# Nanobody variants against a bacterial DUF2442 protein

The target was a bacterial DUF2442 domain-containing protein, and the binder was a 123-residue nanobody.

Target sequence: MYWDVKSVKPLPDFRIYVEIEDGRKGIFDLNPFLDHGVFRELRDVHYFNRVGILFGAITWPNEQDIAPETLLSGMTPVESTASNRVGNGF

Starting nanobody: DVQLVESGGGLVQPGGSLRLSCAASGFTSSIRYMGWFRQAPGKEREFIGGVRLGDDRLYYAVSVKGRFTISRDNSKNTLYLQMNSLRPEDTAVYYCAALRGIDSSPNLLSIYWGQGTLVTVSS

Computed backbone of the complex, before any changes:
């Protein structure tokens, strides 16, 4: 449940920026997968940029998706914004 | 074999309602989601909403939130789409889908599709 993807944004060089519903943020690199099976289609930057979310998981229109466990174990964390507001006096 | 049979499509006036059904059979334990998609002429297939079968968590596309409701009858293994306040822009073929849980990346084969049911919203 807490590992559902909240938002995704394509980045240069076949990477994606990901925010998890629990506030974790990270960058996931697709390059290791671009030579494998159905993921070869992602080499087209126009197609790669059509990344989205289906049932809380990263997907592309032709049914490529990334297992949540693969996403979480492989993404490079960035600072979470979920906790930013606990100490904010505004 | 996974089979998905949609029904309930038809012609309806703007502002009207329709209820679509998806009768499912042949599911294995690897099927973790059911959902609805639609495809208007000349457009890409668009996700509408669905359910995670393990805990019945519901998902909705922003475009239909508040107008469409997804429900499920577990005893009949049937997914419903209640469509209210229909607009001409909702005209599309509506597809039921079943999605397998992901067993490995990068070689994923995720979605079984029904044949679709046509919904036409026109006066």
């Amino acid at each position: 449940m807490y590992w559902d993807v909240k938002s995704v944004k394509p980045l240069p060089d076949f990477r994606i920026y990901v925010e998890i519903e629990d506030g974790r943020k990270g960058i996931f690199d697709l390059n290791p997968f671009l030579d494998h099976g159905v993921f070869r289609e992602l080499r087209d930057v126009h197609y790669f940029n059509r990344v989205g979310i289906l049932f809380g998981a990263i997907t592309w229109p032709n049914e490529q998706d990334i297992a949540p466990e693969t996403l979480l174990s492989g993404m490079t964390p960035v600072e979470s914004t979920a906790s930013n507001r606990v100490g904010n006096g505004f | 074999d996974v089979q998905l049979v949609e029904s309930g499509g038809g012609l309806v006036q703007p502002g009207g309602s329709l209820r679509l059904s998806c009768a499912a059979s042949g599911f294995t334990s690897s099927i973790r989601y059911m959902g609805w998609f639609r495809q208007a002429p000349g457009k890409e297939r668009e996700f509408i909403g669905g359910v995670r079968l393990g805990d019945d968590r519901l998902y909705y596309a922003v475009s239909v939130k508040g107008r469409f409701t997804i429900s499920r009858d577990n005893s009949k293994n049937t997914l419903y789409l209640q469509m209210n306040s229909l607009r001409p822009e909702d005209t599309a073929v509506y597809y039921c889908a079943a999605l397998r849980g992901i067993d490995s990346s990068p070689n994923l084969l995720s979605i079984y599709w029904g044949q679709g049911t046509l919904v036409t919203v026109s006066s």

The site on the target combined hydrophobic residues, including Phe33, Phe39, Leu54, Phe55 and Ile66, with acidic ones, including Asp4, Glu21, Glu63, Asp65 and Glu69. Numbering ran sequentially along each chain, not by an antibody scheme.

All structures and effects on binding were computed from a structure prediction model's view of the interface, not measured. Each variant was built on the baseline, the best design up to that point, and compared with it.

## Variant 1: Ser104Gly

The starting nanobody could not be placed reliably on the target, so its CDR3 residue Ser104 had no assignable partners. Ser104Gly likely made it a looser binder, and the baseline was kept. The variant's placement was also uncertain, leaving no contacts to explain the drop.

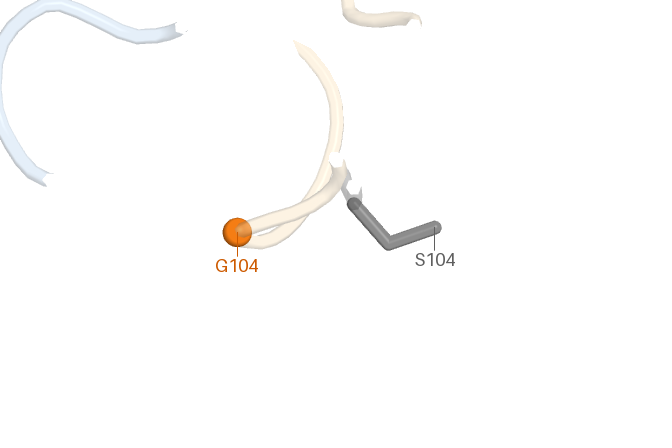
Ser104Gly, with the old side chain gray and the new residue orange; target residues, blue in close-ups, were too distant to be drawn. Only one of the repeated predictions is pictured each time, with dashes for its possible hydrogen bonds; a bond that most other predictions lack is treated as absent in the text.

## Variant 2: Pro106Leu

Pro106, also in CDR3 and without known partners, was exchanged for a larger, more flexible leucine. Predicted affinity stayed about level with the baseline. No dependable binding mode emerged, and the mutation was set aside.

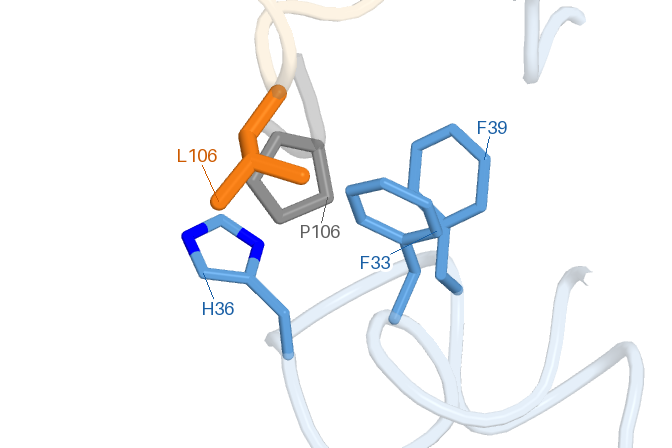
Pro106Leu with target Phe33, His36 and Phe39.

## Variant 3: Gly35Arg/Arg57Gly/Tyr59Arg

This variant added an arginine to CDR1 and effectively moved another along CDR2, all at positions with undefined contacts. The modeled complex suggested looser binding than the baseline. Its geometry remained unreliable, and the loss could not be assigned to any one mutation.

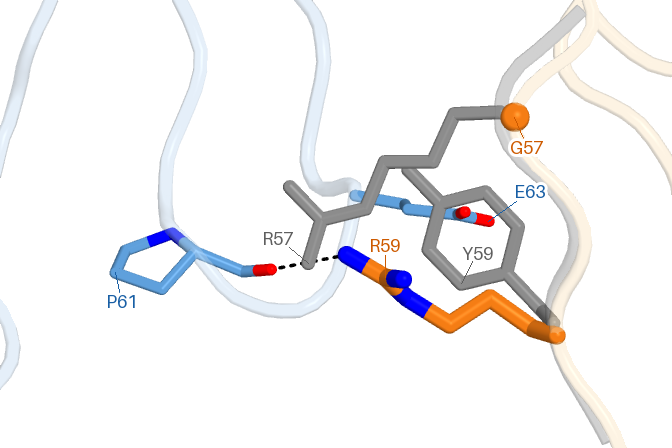
Tyr59Arg and Arg57Gly with target Pro61 and Glu63, the old binder laid onto the new pose.

## Variant 4: Asp103Glu

Asp103 in CDR3 had no established partner, and glutamate lengthened it while keeping its charge. In the prediction, this left affinity roughly unchanged. The nanobody still lacked a settled position, and the baseline stood.

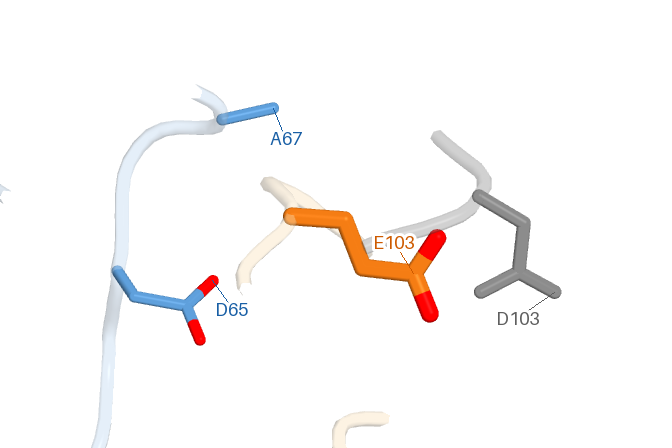
Asp103Glu with target Asp65 and Ala67, the old binder laid onto the new pose.

## Variant 5: Tyr33Leu/Arg57Lys/Ser110Met

One residue changed in each CDR, none with known contacts. Were these mutations adopted, the target would be expected to be held more weakly, so they were dropped. No trustworthy complex was available to show why.

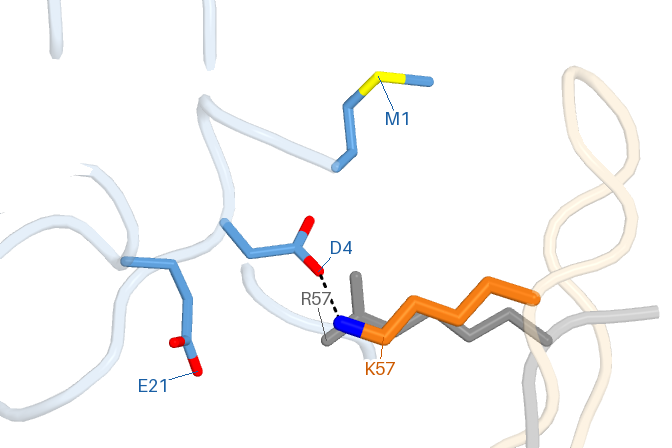
Arg57Lys with target Met1, Asp4 and Glu21.

## Variant 6: Tyr33Phe

Tyr33 in CDR1, its partners still undefined, lost its hydroxyl but kept its ring. The model indicated a weaker interface than the baseline's. This hinted that the hydroxyl mattered, although the uncertain placement could not confirm it.

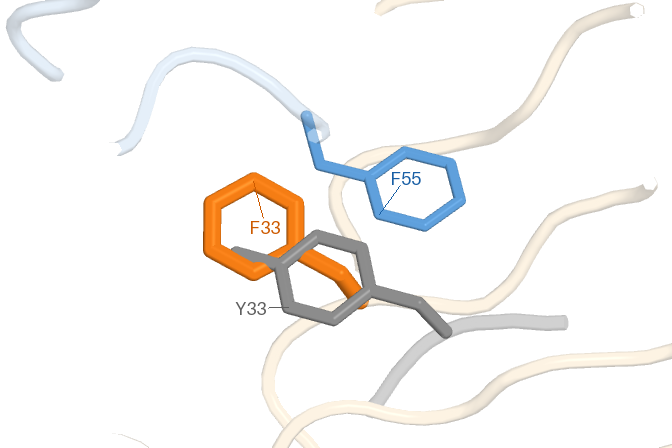
Tyr33Phe with target Phe55.

## Variant 7: Tyr33Leu

The same tyrosine was replaced by leucine, this time as a lone mutation. Tyr33Leu was predicted to give a looser binder than the baseline. Contacts again could not be assigned, but the two substitutions suggested that hydrophobicity alone did not replace tyrosine.

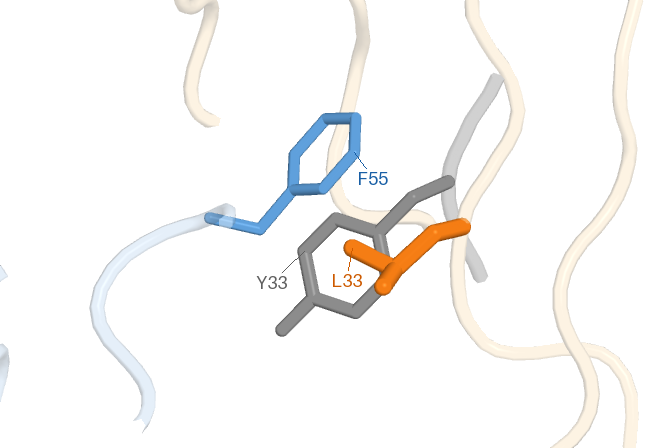
Tyr33Leu with target Phe55.

## Variant 8: Ile102Leu/Pro106Ile/Ser110Glu

These CDR3 mutations reshaped two nonpolar residues and added an acid, at positions without defined partners. Computed affinity remained close to the baseline's. The binding mode was unresolved, and the starting nanobody remained the baseline.

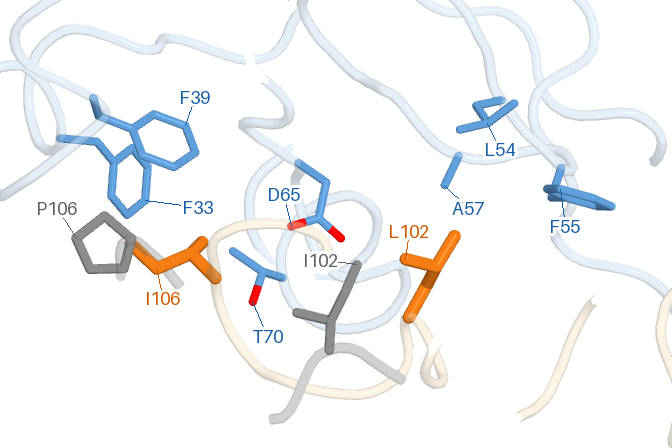
Pro106Ile and Ile102Leu with target residues including Phe33, Phe39, Leu54 and Phe55.

## Variant 9: Gly101Arg/Asp103Glu/Pro106Leu

Two CDR3 mutations already tried singly were joined by an arginine in place of Gly101; none of the old residues had reliable contacts. The modeled complex suggested tighter binding, and all three mutations entered the baseline.

The nanobody now had a credible position. Its Arg101 lay against target Ala57 and Asp65, forming a salt bridge with the latter, while its Leu106 nestled against target Phe33, Phe39 and Ile66. Binder Glu103 sat near target Glu69, a potentially repulsive pairing.

A cation suited this acidic surface, as leucine suited the hydrophobic cluster. Since the other two mutations had each been neutral alone, arginine plausibly contributed, but it may have needed them.

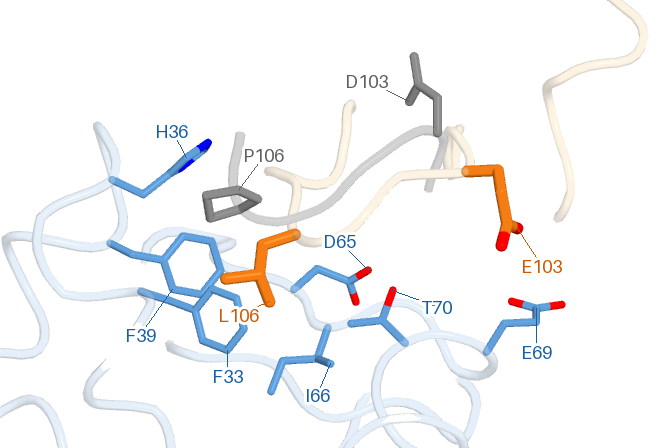
Pro106Leu and Asp103Glu with target residues including Phe33, Phe39, Ile66 and Glu69.

## Variant 10: Leu106Val

Binder Leu106, which touched target Phe33, Phe39 and Ile66, was shortened to valine. The computed effect was to keep affinity about the same. Valine reached the same residues, suggesting that the cluster tolerated some variation in aliphatic size. The baseline retained leucine.

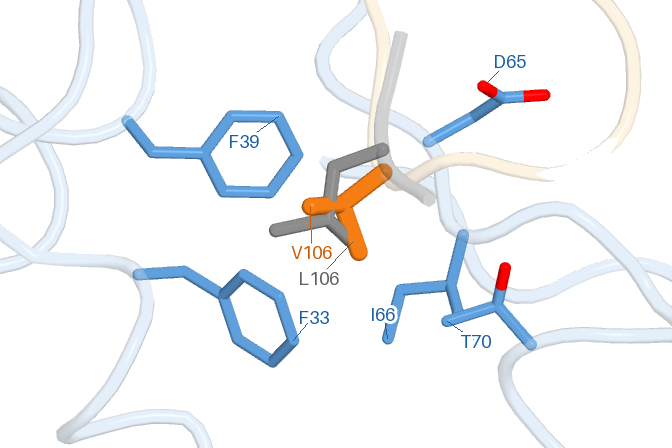
Leu106Val with target Phe33, Phe39, Asp65, Ile66 and Thr70.

## Variant 11: Arg52Tyr

Arg52 in CDR2 formed a salt bridge with target Asp4. With tyrosine in its place, the target was predicted to be held more weakly, so arginine stayed. Tyrosine found no consistent partner, and losing the charge pair was the likely cost.

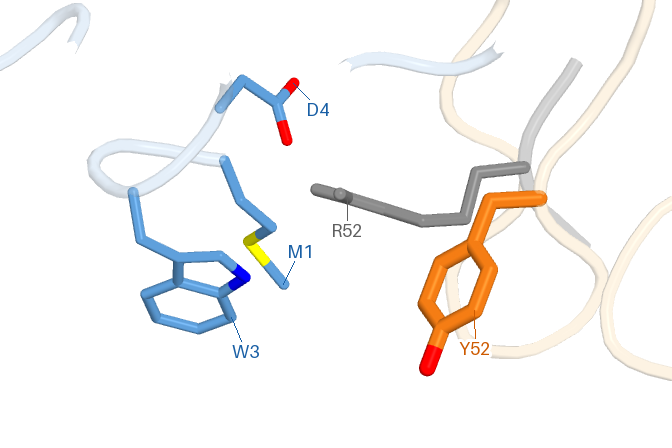
Arg52Tyr with target Met1, Trp3 and Asp4.

## Variant 12: Leu108Lys

Leu108 in CDR3 rested against target Val38 and Glu63. According to the model, Leu108Lys strengthened the interface, and it joined the baseline.

Lysine kept both neighbors and showed no salt bridge, so the contacts alone did not explain the gain. Its hydrocarbon stem may have preserved the packing while its positive tip better suited the acidic surroundings.

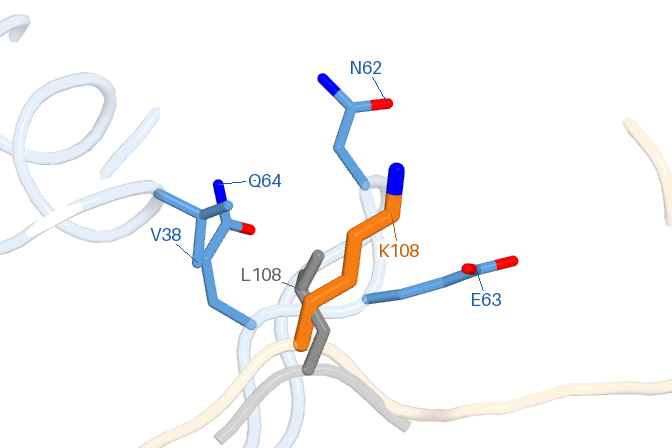
Leu108Lys with target Val38, Asn62, Glu63 and Gln64.

## Variant 13: Tyr59Phe

Tyr59 in CDR2 hydrogen-bonded to target Asp4 and lay against both Asp4 and Phe55. Removing its hydroxyl made the binder neither tighter nor looser in the prediction, and the baseline kept tyrosine.

Phenylalanine retained only the contact with target Phe55. Elsewhere, binder Arg52 and Asp55 gained packing against target Tyr2, and binder Arg57 formed a salt bridge with target Glu21. These may have offset the lost hydrogen bond.

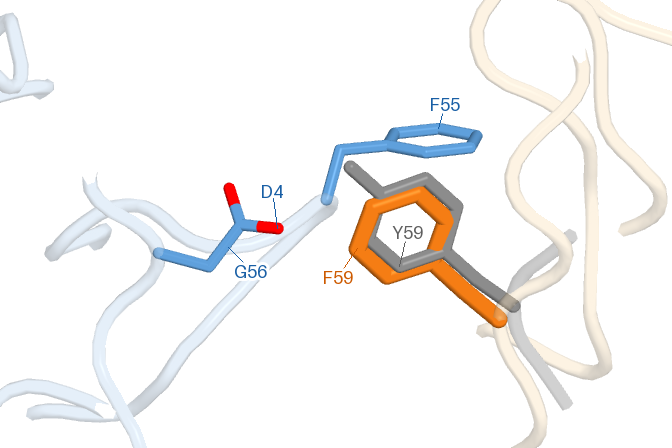
Tyr59Phe with target Asp4, Phe55 and Gly56.

## Variant 14: Tyr33Pro

In this baseline, Tyr33 of CDR1 leaned on target Phe55. With proline there, predicted affinity sank far below the baseline, and the nanobody could no longer be placed reliably. Proline removed the aromatic contact and may also have distorted the backbone. Together with the earlier phenylalanine and leucine results, this pointed to a specific preference for tyrosine.

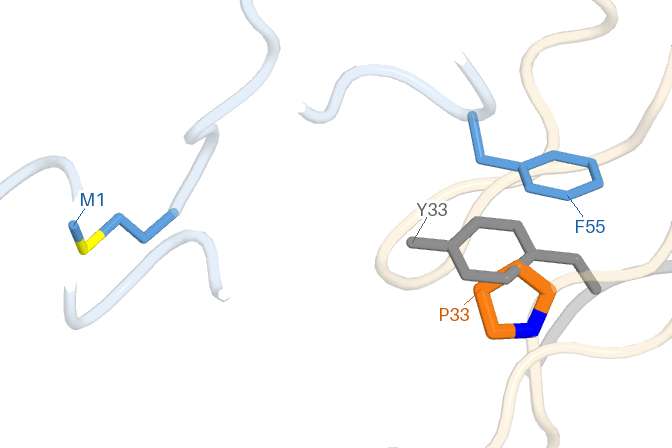
Tyr33Pro with target Met1 and Phe55.

## Variant 15: Ser104Gly

Ser104 in CDR3 now grazed target Ala67, Glu69 and Thr70. The modeled complex suggested that Ser104Gly tightened binding, and it was carried into the baseline.

The glycine backbone hydrogen-bonded to target Glu69 and Thr70. Binder Arg57 also gained a salt bridge with target Glu21, and binder Arg101 reached target Ala67. Glycine's small size and flexibility probably let the loop settle closer to the target helix. The same mutation had ranked worse in the starting nanobody, so its benefit appeared to depend on the CDR3 mutations acquired since.

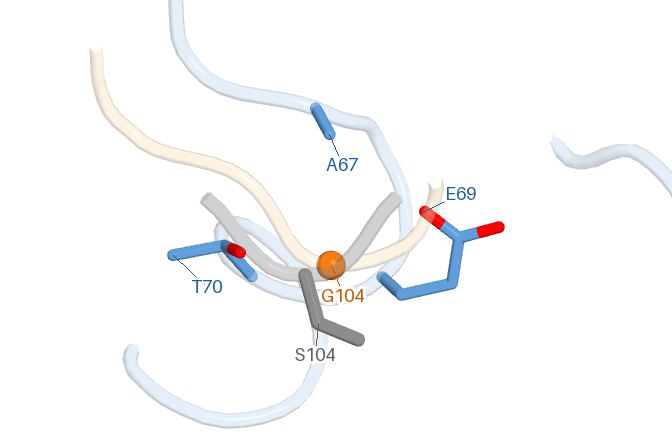
Ser104Gly with target Ala67, Glu69 and Thr70.

## Variant 16: Arg101Thr

Binder Arg101 paired with target Asp65, hydrogen-bonded to the backbone of target Leu54 and Phe55, and lay across target Ala57 and Ala67. The computed effect of threonine was a steep fall in affinity, and arginine was kept.

The variant had no dependable binding mode. Short, neutral threonine presumably could neither span those partners nor complement the aspartate, which supported an anchoring role for arginine.

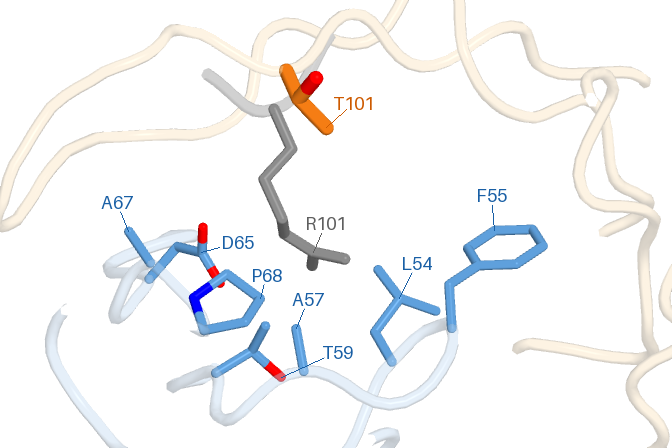
Arg101Thr with target residues including Leu54, Phe55, Ala57, Asp65 and Ala67.

## Variant 17: Gly35Phe

Gly35 in CDR1 made only glancing contact with target Phe55. Were phenylalanine adopted there, the target would be expected to be held far more weakly, so the baseline stood.

The nanobody's placement became uncertain. Glycine probably left room for target Phe55 and the binder side chains around it, which a bulky ring would crowd. The earlier variant containing Gly35Arg fitted this reading, though it had not isolated that mutation.

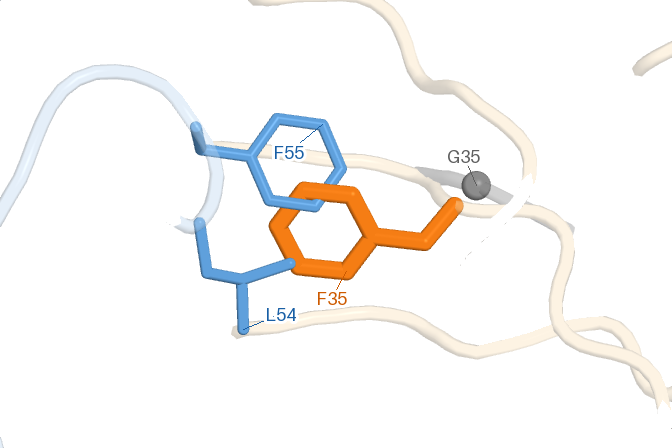
Gly35Phe with target Leu54 and Phe55, the variant laid onto the earlier design's pose.

## Final design: Gly101Arg/Asp103Glu/Ser104Gly/Pro106Leu/Leu108Lys

The best design was variant 15, whose mutations all lay in CDR3. It ranked far above the start in predicted binding, with moderate confidence in its modeled interface.

Final nanobody: DVQLVESGGGLVQPGGSLRLSCAASGFTSSIRYMGWFRQAPGKEREFIGGVRLGDDRLYYAVSVKGRFTISRDNSKNTLYLQMNSLRPEDTAVYYCAALRRIEGSLNKLSIYWGQGTLVTVSS

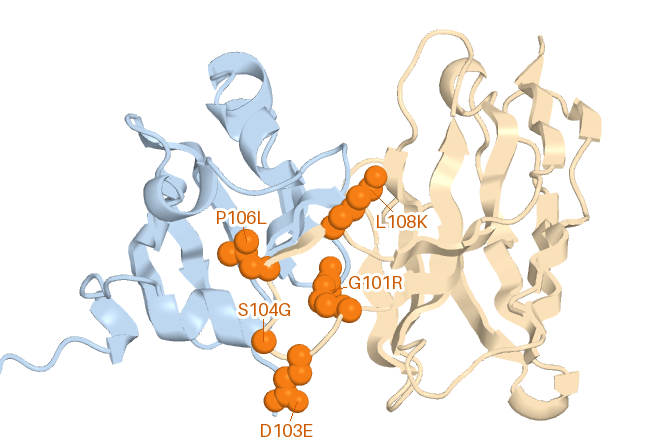
The whole final complex, with the target pale blue, the binder pale orange and side chains that differ from the start as orange spheres.

## What this target wanted from a binder

The predictions favored positive side chains facing the target's acids. Binder Arg101 anchored CDR3 at target Asp65, binder Arg52 paired with target Asp4, and binder Arg57 bridged to target Asp4 and Glu21. Lysine was preferred to leucine at binder position 108, beside target Glu63.

They also favored nonpolar cover for two hydrophobic patches. Target Leu54 and Phe55 were enclosed by binder Tyr33, Tyr59 and Leu99, together with framework Phe37 and Phe47. Position 33 did best with tyrosine, whereas position 59 also accepted phenylalanine. The patch of target Phe33, Phe39 and Ile66 took either leucine or valine at binder position 106.

Once CDR3 was anchored, glycine was favored at position 104. It extended a run of backbone hydrogen bonds in which binder Ser105, Asn107 and Leu109 paired with target Ala67, Asp65 and Glu63, respectively. Binder Glu103 was carried along without any demonstrated benefit and still faced a like charge.

The predictions argued against bulk at binder position 35, replacing binder Tyr33, especially with proline, and giving up the arginines at binder positions 52 and 101.